Substitutions in a minibinder directed at a MarR family transcriptional regulator

Target, a MarR family transcriptional regulator from Gammaproteobacteria: MTTPQTPTLDNQLCFALYSASNAVIRLYRPLLEPFDLTYPQFLVMLALWQADNVPLKALSQRTRLDPGTITPIVKRLEAKGLLTRQSDADDERVKRVALTDAGRAIQAPLFEAHRCLYESMNPDKAALESLRQQCLGLLDQINRRLEP

Starting binder, a helical minibinder of 83 residues: SSYEFYINFVELSAFIYDYIVANIDNVSDNQVKALEKILKKLEKLLKAFEKEGPSSKPAKAFKKRLKKQKKAYKKLIKKLKKQ

The site is a mostly helical surface of the target, where nonpolar P34, F35, I106, P109, A113, C116 and L117 lie alongside acidic E33, D36, E112 and E119. In the starting design, binder helix 1 lays N8, E11, L12, F15, I16 and Y19 across this surface, while Q31, A34 and K37 of helix 2 meet the target segment from E33 to D36. All structures and outcomes described here are computed predictions, and no binding has been measured.

The first candidate, F15→M in helix 1, behaves in the model as a poorer binder than the starting design and is set aside. Methionine lies against target E112 and C116, as phenylalanine does, but binder L12 loses its packing on target C116 and L117, and binder N8 loses target E119. A new hydrogen bond from binder S28 to target D36 apparently does not compensate for the looser seating of helix 1.

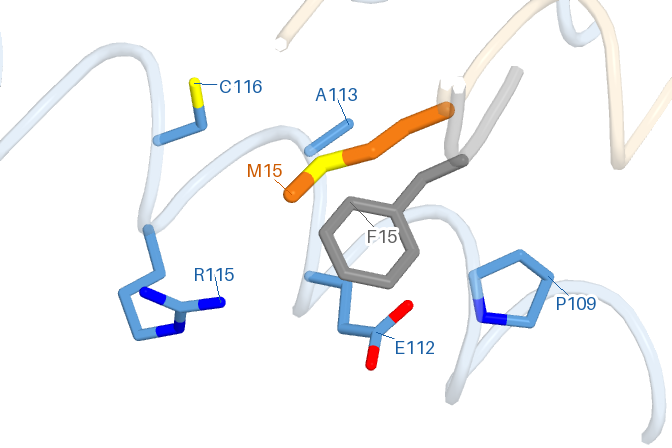
F15→M beside target E112 and C116, with the old side chain in gray, the new one in orange and target residues in blue. The close-ups each come from a single predicted structure, whose polar contacts are dashed; the text follows the consensus of the predictions, so the two can differ.

The N30→R mutant should bind more avidly than the starting design, and it becomes the best design so far. Asparagine at this helix 2 position only grazes target D36. Arginine, longer and positively charged, forms a salt bridge with that carboxylate, which probably accounts for the gain.

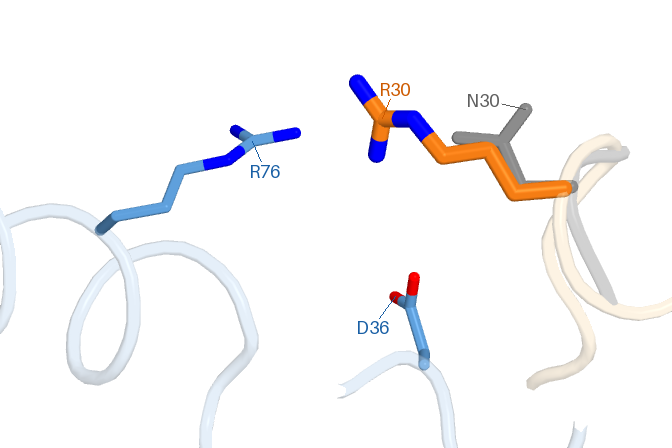
N30→R with target D36 and R76.

In this model, F15→T appears to leave binding no better or worse, and phenylalanine stays. The small, branched threonine keeps target E112 and exchanges C116 for P109. Binder E11 gains a salt bridge with target R115 while binder L12 loses target L117, so gains and losses may cancel.

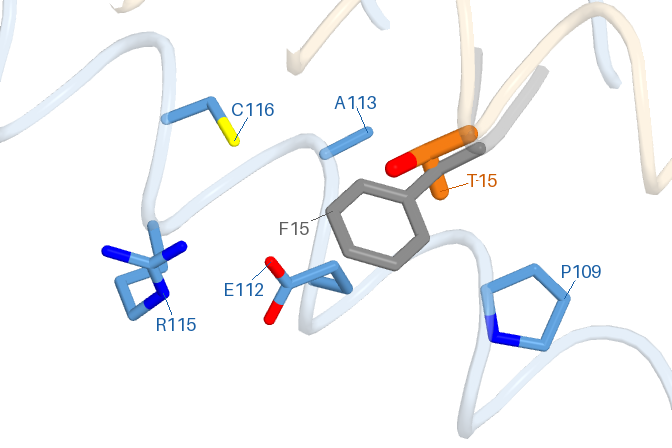
F15→T with target P109, E112, R115 and C116.

Candidate E11→D + F15→G is predicted to be a severely compromised binder and is dropped. Aspartate, like the glutamate it replaces in this design, only brushes target C116. Glycine gives up the packing on target E112 and C116 and scarcely reaches P109. An emptied contact and a more flexible helix are plausible causes, although neither substitution is tested alone.

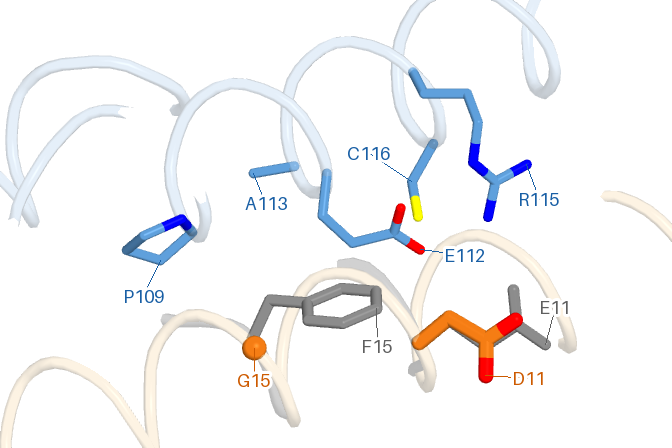
E11→D + F15→G with target P109, E112 and C116.

The N8→G mutant should bind far less avidly than the best design so far and is rejected. Asparagine, early in helix 1, rests on target E119 and S120, whereas glycine makes only glancing contact with C116 and S120. Binder F5 also loses target S120, and binder L12 loses C116, suggesting that N8 helps seat this end of the helix.

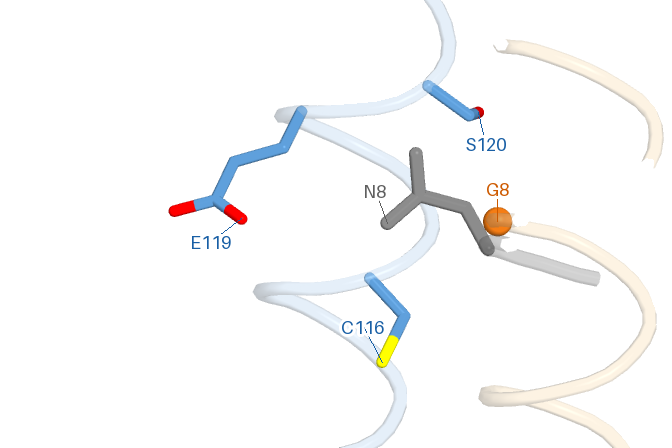
N8→G with target C116, E119 and S120.

In this model, Y19→L + I20→M appears to leave the binder much worse at binding, and the pair is discarded. Before the change, Y19 of helix 1 sits against target F35, I106 and P109, while binder I20 just reaches target P34. The variant cannot be placed reliably on the target, so its contacts are unknown. Loss of the aromatic ring is a reasonable suspect, but methionine may share the blame.

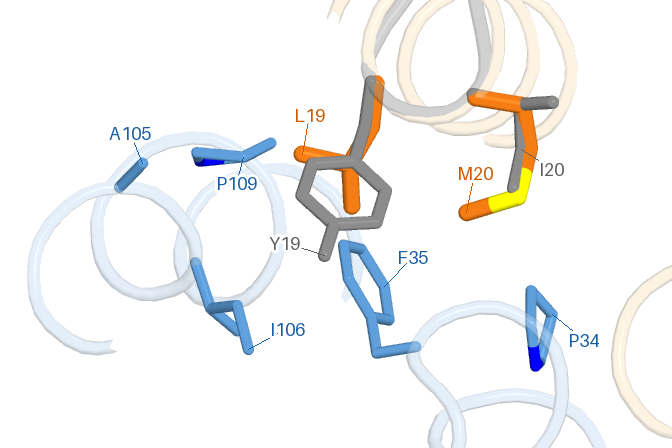
Y19→L + I20→M laid onto the earlier design's pose, with target P34, F35, I106 and P109.

Candidate K37→R behaves in the prediction as a greatly weakened binder and is not kept. Lysine in helix 2 forms a salt bridge with target E33, whereas the arginine variant has no dependable binding orientation. Both side chains are positive, and the contacts do not explain so large a loss.

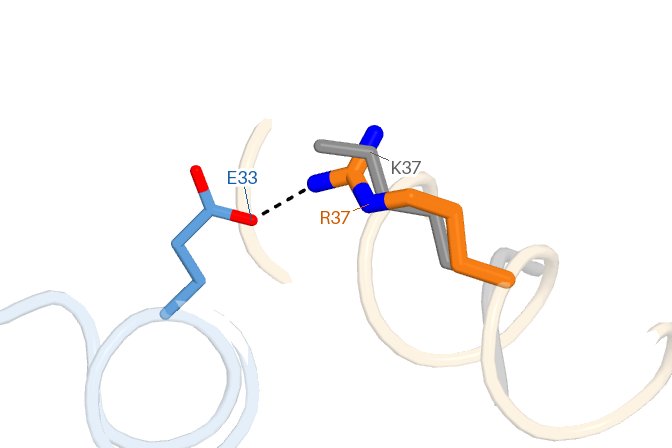
K37→R with target E33.

The F5→Q + L12→F mutant should bind more avidly than the best design so far, and both helix 1 substitutions are carried forward. Glutamine keeps the contact with target S120 and adds N122, placing a polar side chain among polar neighbors. Phenylalanine at position 12 retains target A113, C116 and L117 and extends to L31, plausibly filling this nonpolar patch more completely. Binder F9, E11 and F15 also gain packing on target L117, C116 and A113, respectively. The benefit cannot be assigned to either substitution alone.

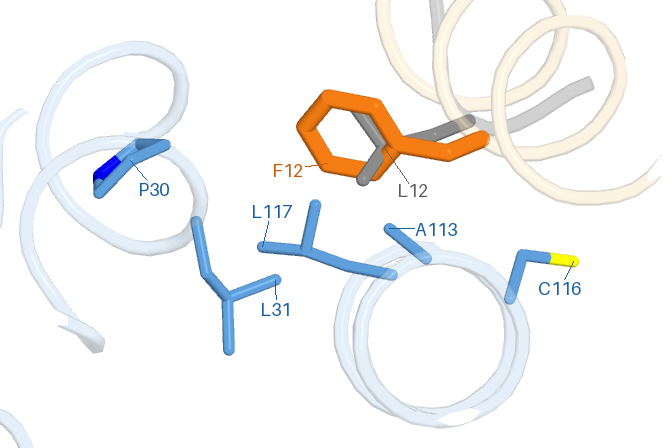
L12→F with target L31, A113, C116 and L117.

On this new background, F15→T appears in the model to improve binding, and it is adopted. Threonine again trades target C116 for P109, this time keeping both E112 and A113. Binder R30 gains packing on target E33 and a hydrogen bond to the backbone of target L37. The same substitution is neutral on the earlier background, where position 12 loses target L117. Here that contact survives, so the bulkier F12 may be what allows a smaller neighbor to pay off.

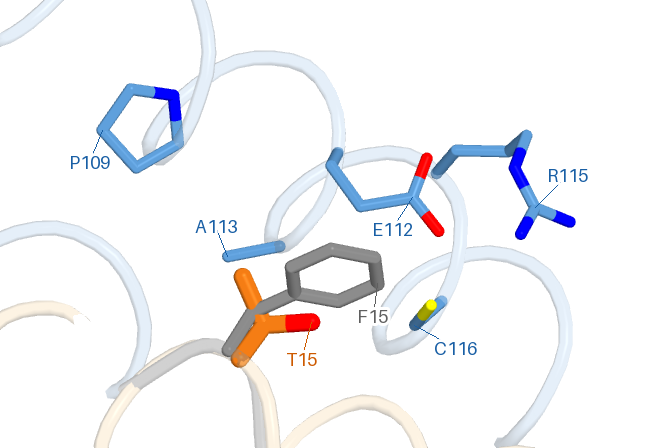
F15→T with target P109, E112, A113 and C116.

Candidate Y19→F is computed to be equivalent to the best design so far, and tyrosine is retained. Phenylalanine covers the same target residues, F35, I106 and P109, which suggests that the ring does the work and the hydroxyl adds little.

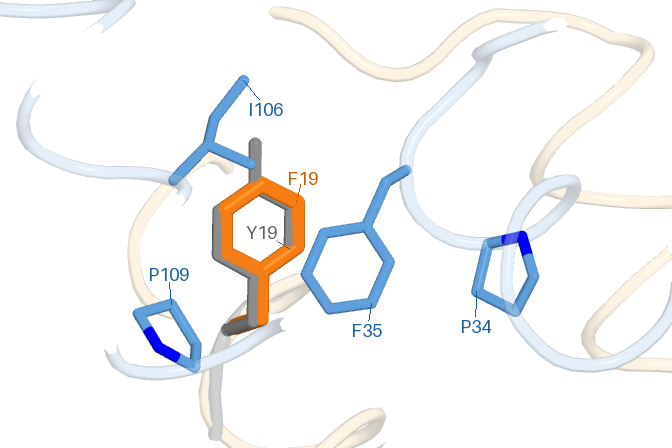
Y19→F with target F35, I106 and P109.

The F9→Y mutant should bind much as the best design so far does and is not taken up. Either ring at this helix 1 position lies on target L117, and the added hydroxyl finds no new partner.

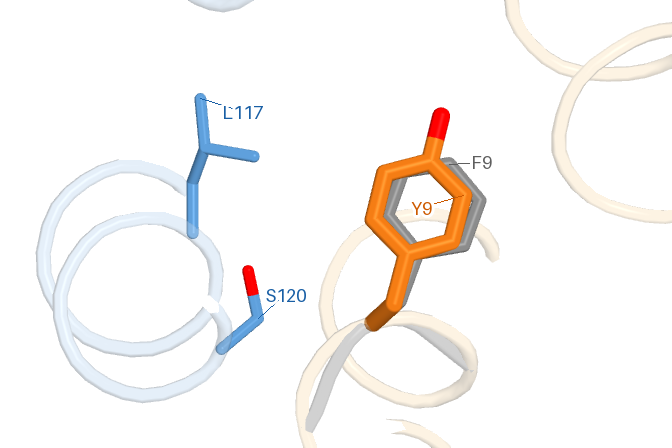
F9→Y with target L117 and S120.

In this model, Q31→K appears to weaken binding, so glutamine remains. From helix 2, glutamine hydrogen-bonds to the backbone of target P34 and lies against P34 and D36. Lysine keeps only the packing on P34. Binder R30 loses its contacts with target E33 and L37, and binder Y19 loses target I106, although binder F12 gains target P30. Even beside an acidic residue, a well-placed amide seems more useful here than another positive charge.

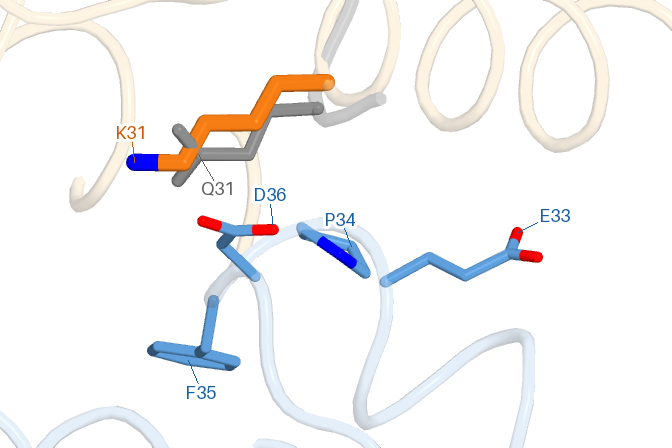
Q31→K with target E33, P34, F35 and D36.

Candidate K68→R is predicted to match the best design so far and is not retained. The position lies in helix 3, and neither basic side chain makes lasting contact with the target.

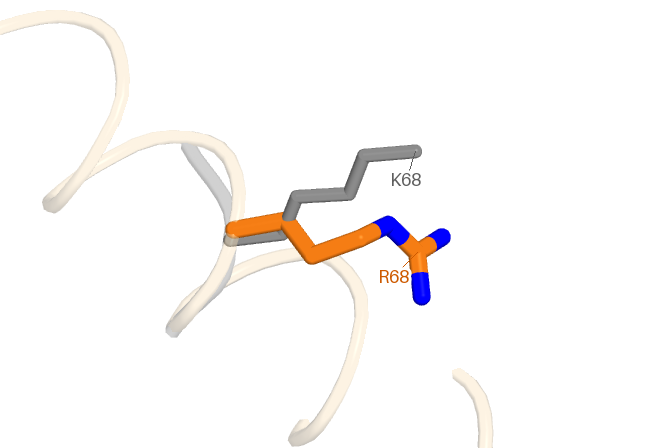
K68→R, with no target residue near enough to be drawn.

The S28→T mutant should bind about as avidly as the best design so far, and serine stays. This loop residue only skims target D36, with or without the extra methyl group.

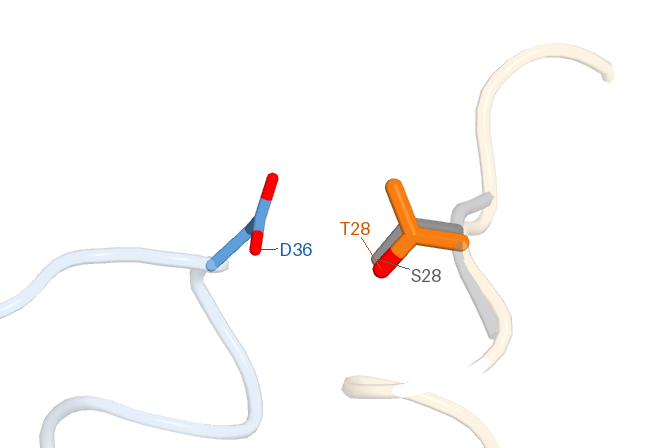
S28→T with target D36.

In this model, L66→I appears to make no real difference to binding and is left out. It exchanges one nonpolar isomer for another in helix 3, and neither engages the target consistently.

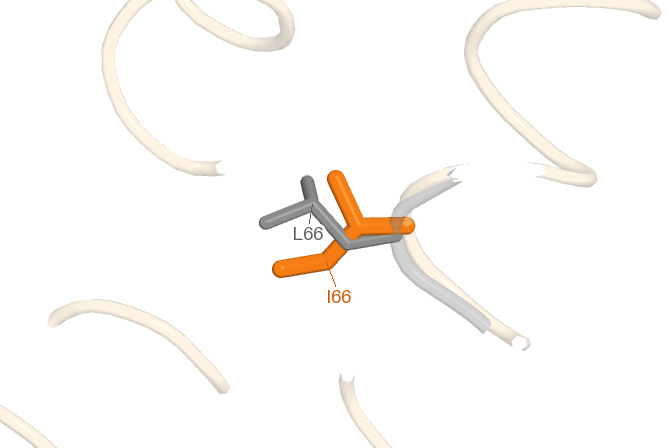
L66→I, with no target residue near enough to be drawn.

Candidate S13→A behaves in the prediction like the best design so far and is not carried forward. Although the position belongs to helix 1, neither serine nor alanine keeps in touch with the target, so removing the hydroxyl presumably costs the interface nothing.

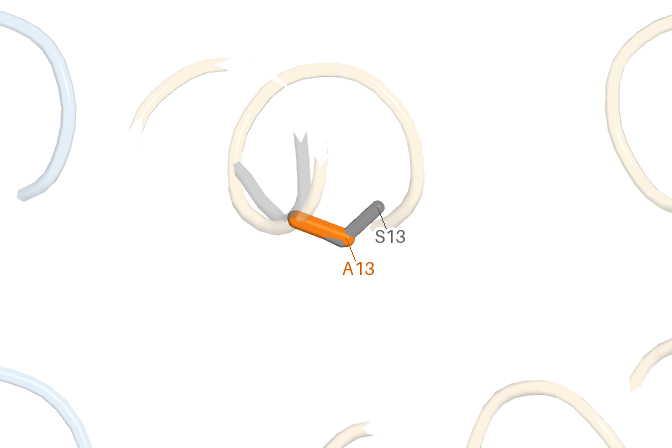
S13→A, with no target residue near enough to be drawn.

The Y19→F + K68→R mutant should bind about as well as the best design so far, which stays unchanged. The ring at position 19 still rests on target F35, I106 and P109, and position 68 remains uninvolved. Substitutions that are neutral separately are here also neutral together.

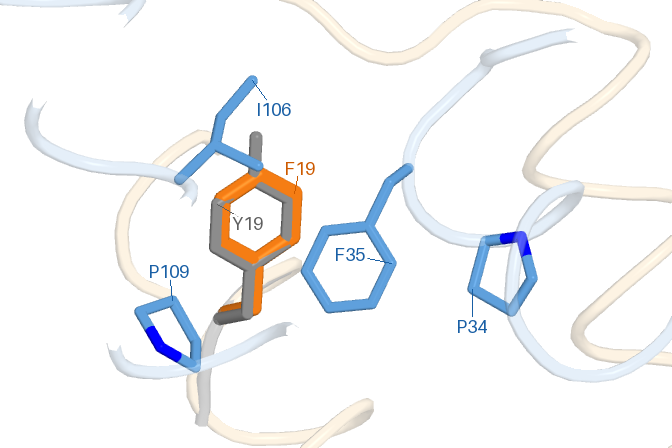
Y19→F with target P34, F35, I106 and P109.

In this model, K37→N appears to leave binding essentially as it is, and lysine is kept. The shorter, neutral asparagine gives up the salt bridge and hardly reaches target E33. That bridge therefore seems dispensable in this background, and its loss alone is an unlikely explanation for the earlier result with arginine.

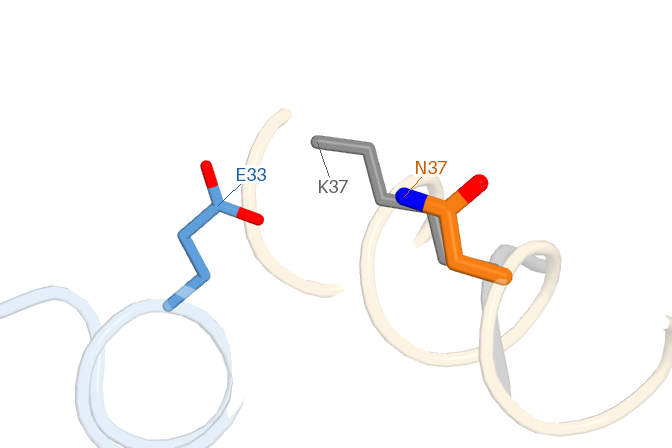
K37→N with target E33.

The best design overall carries F5→Q + L12→F + F15→T + N30→R. It is predicted to bind far better than the starting design, and its interface is modelled with confidence.

Final binder: SSYEQYINFVEFSATIYDYIVANIDNVSDRQVKALEKILKKLEKLLKAFEKEGPSSKPAKAFKKRLKKQKKAYKKLIKKLKKQ

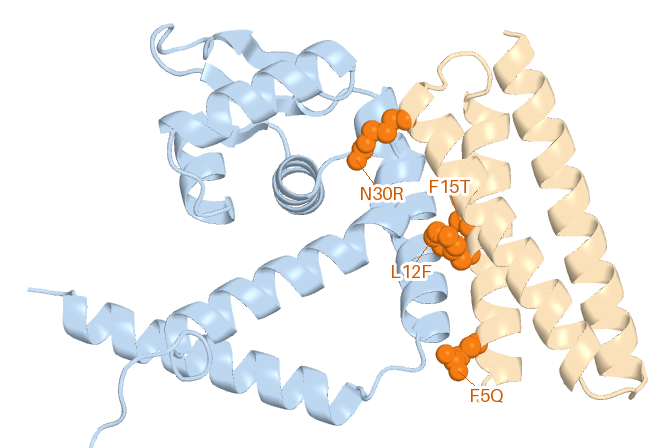
The whole final complex, with the target in pale blue, the binder in pale orange and the side chains that differ from the start as orange spheres.

The predictions favor a binder whose first helix covers the target's nonpolar surface closely. Binder F12 lies on target L31, A113, C116 and L117, supported by binder F9 on L117 and binder I16 on P34 and F35. An aromatic ring at binder position 19 meets target F35, I106 and P109, and tyrosine and phenylalanine serve equally at positions 9 and 19. Near target S120, amides are favored: binder N8, and binder Q5, which hydrogen-bonds to the S120 backbone in the final model. Q5 and F12 are supported only as a pair, and threonine is preferred at position 15 once they are present.

On helix 2, the predictions favor arginine at position 30 to pair with target D36, and glutamine at position 31 to bond to the backbone of target P34. They disfavor glycine at binder position 8, methionine at 15, lysine at 31 and arginine at 37, as well as the pairs E11→D + F15→G and Y19→L + I20→M. Conservative changes at binder positions 13, 28, 66 and 68, which have little or no contact with the target, offer no predicted gain.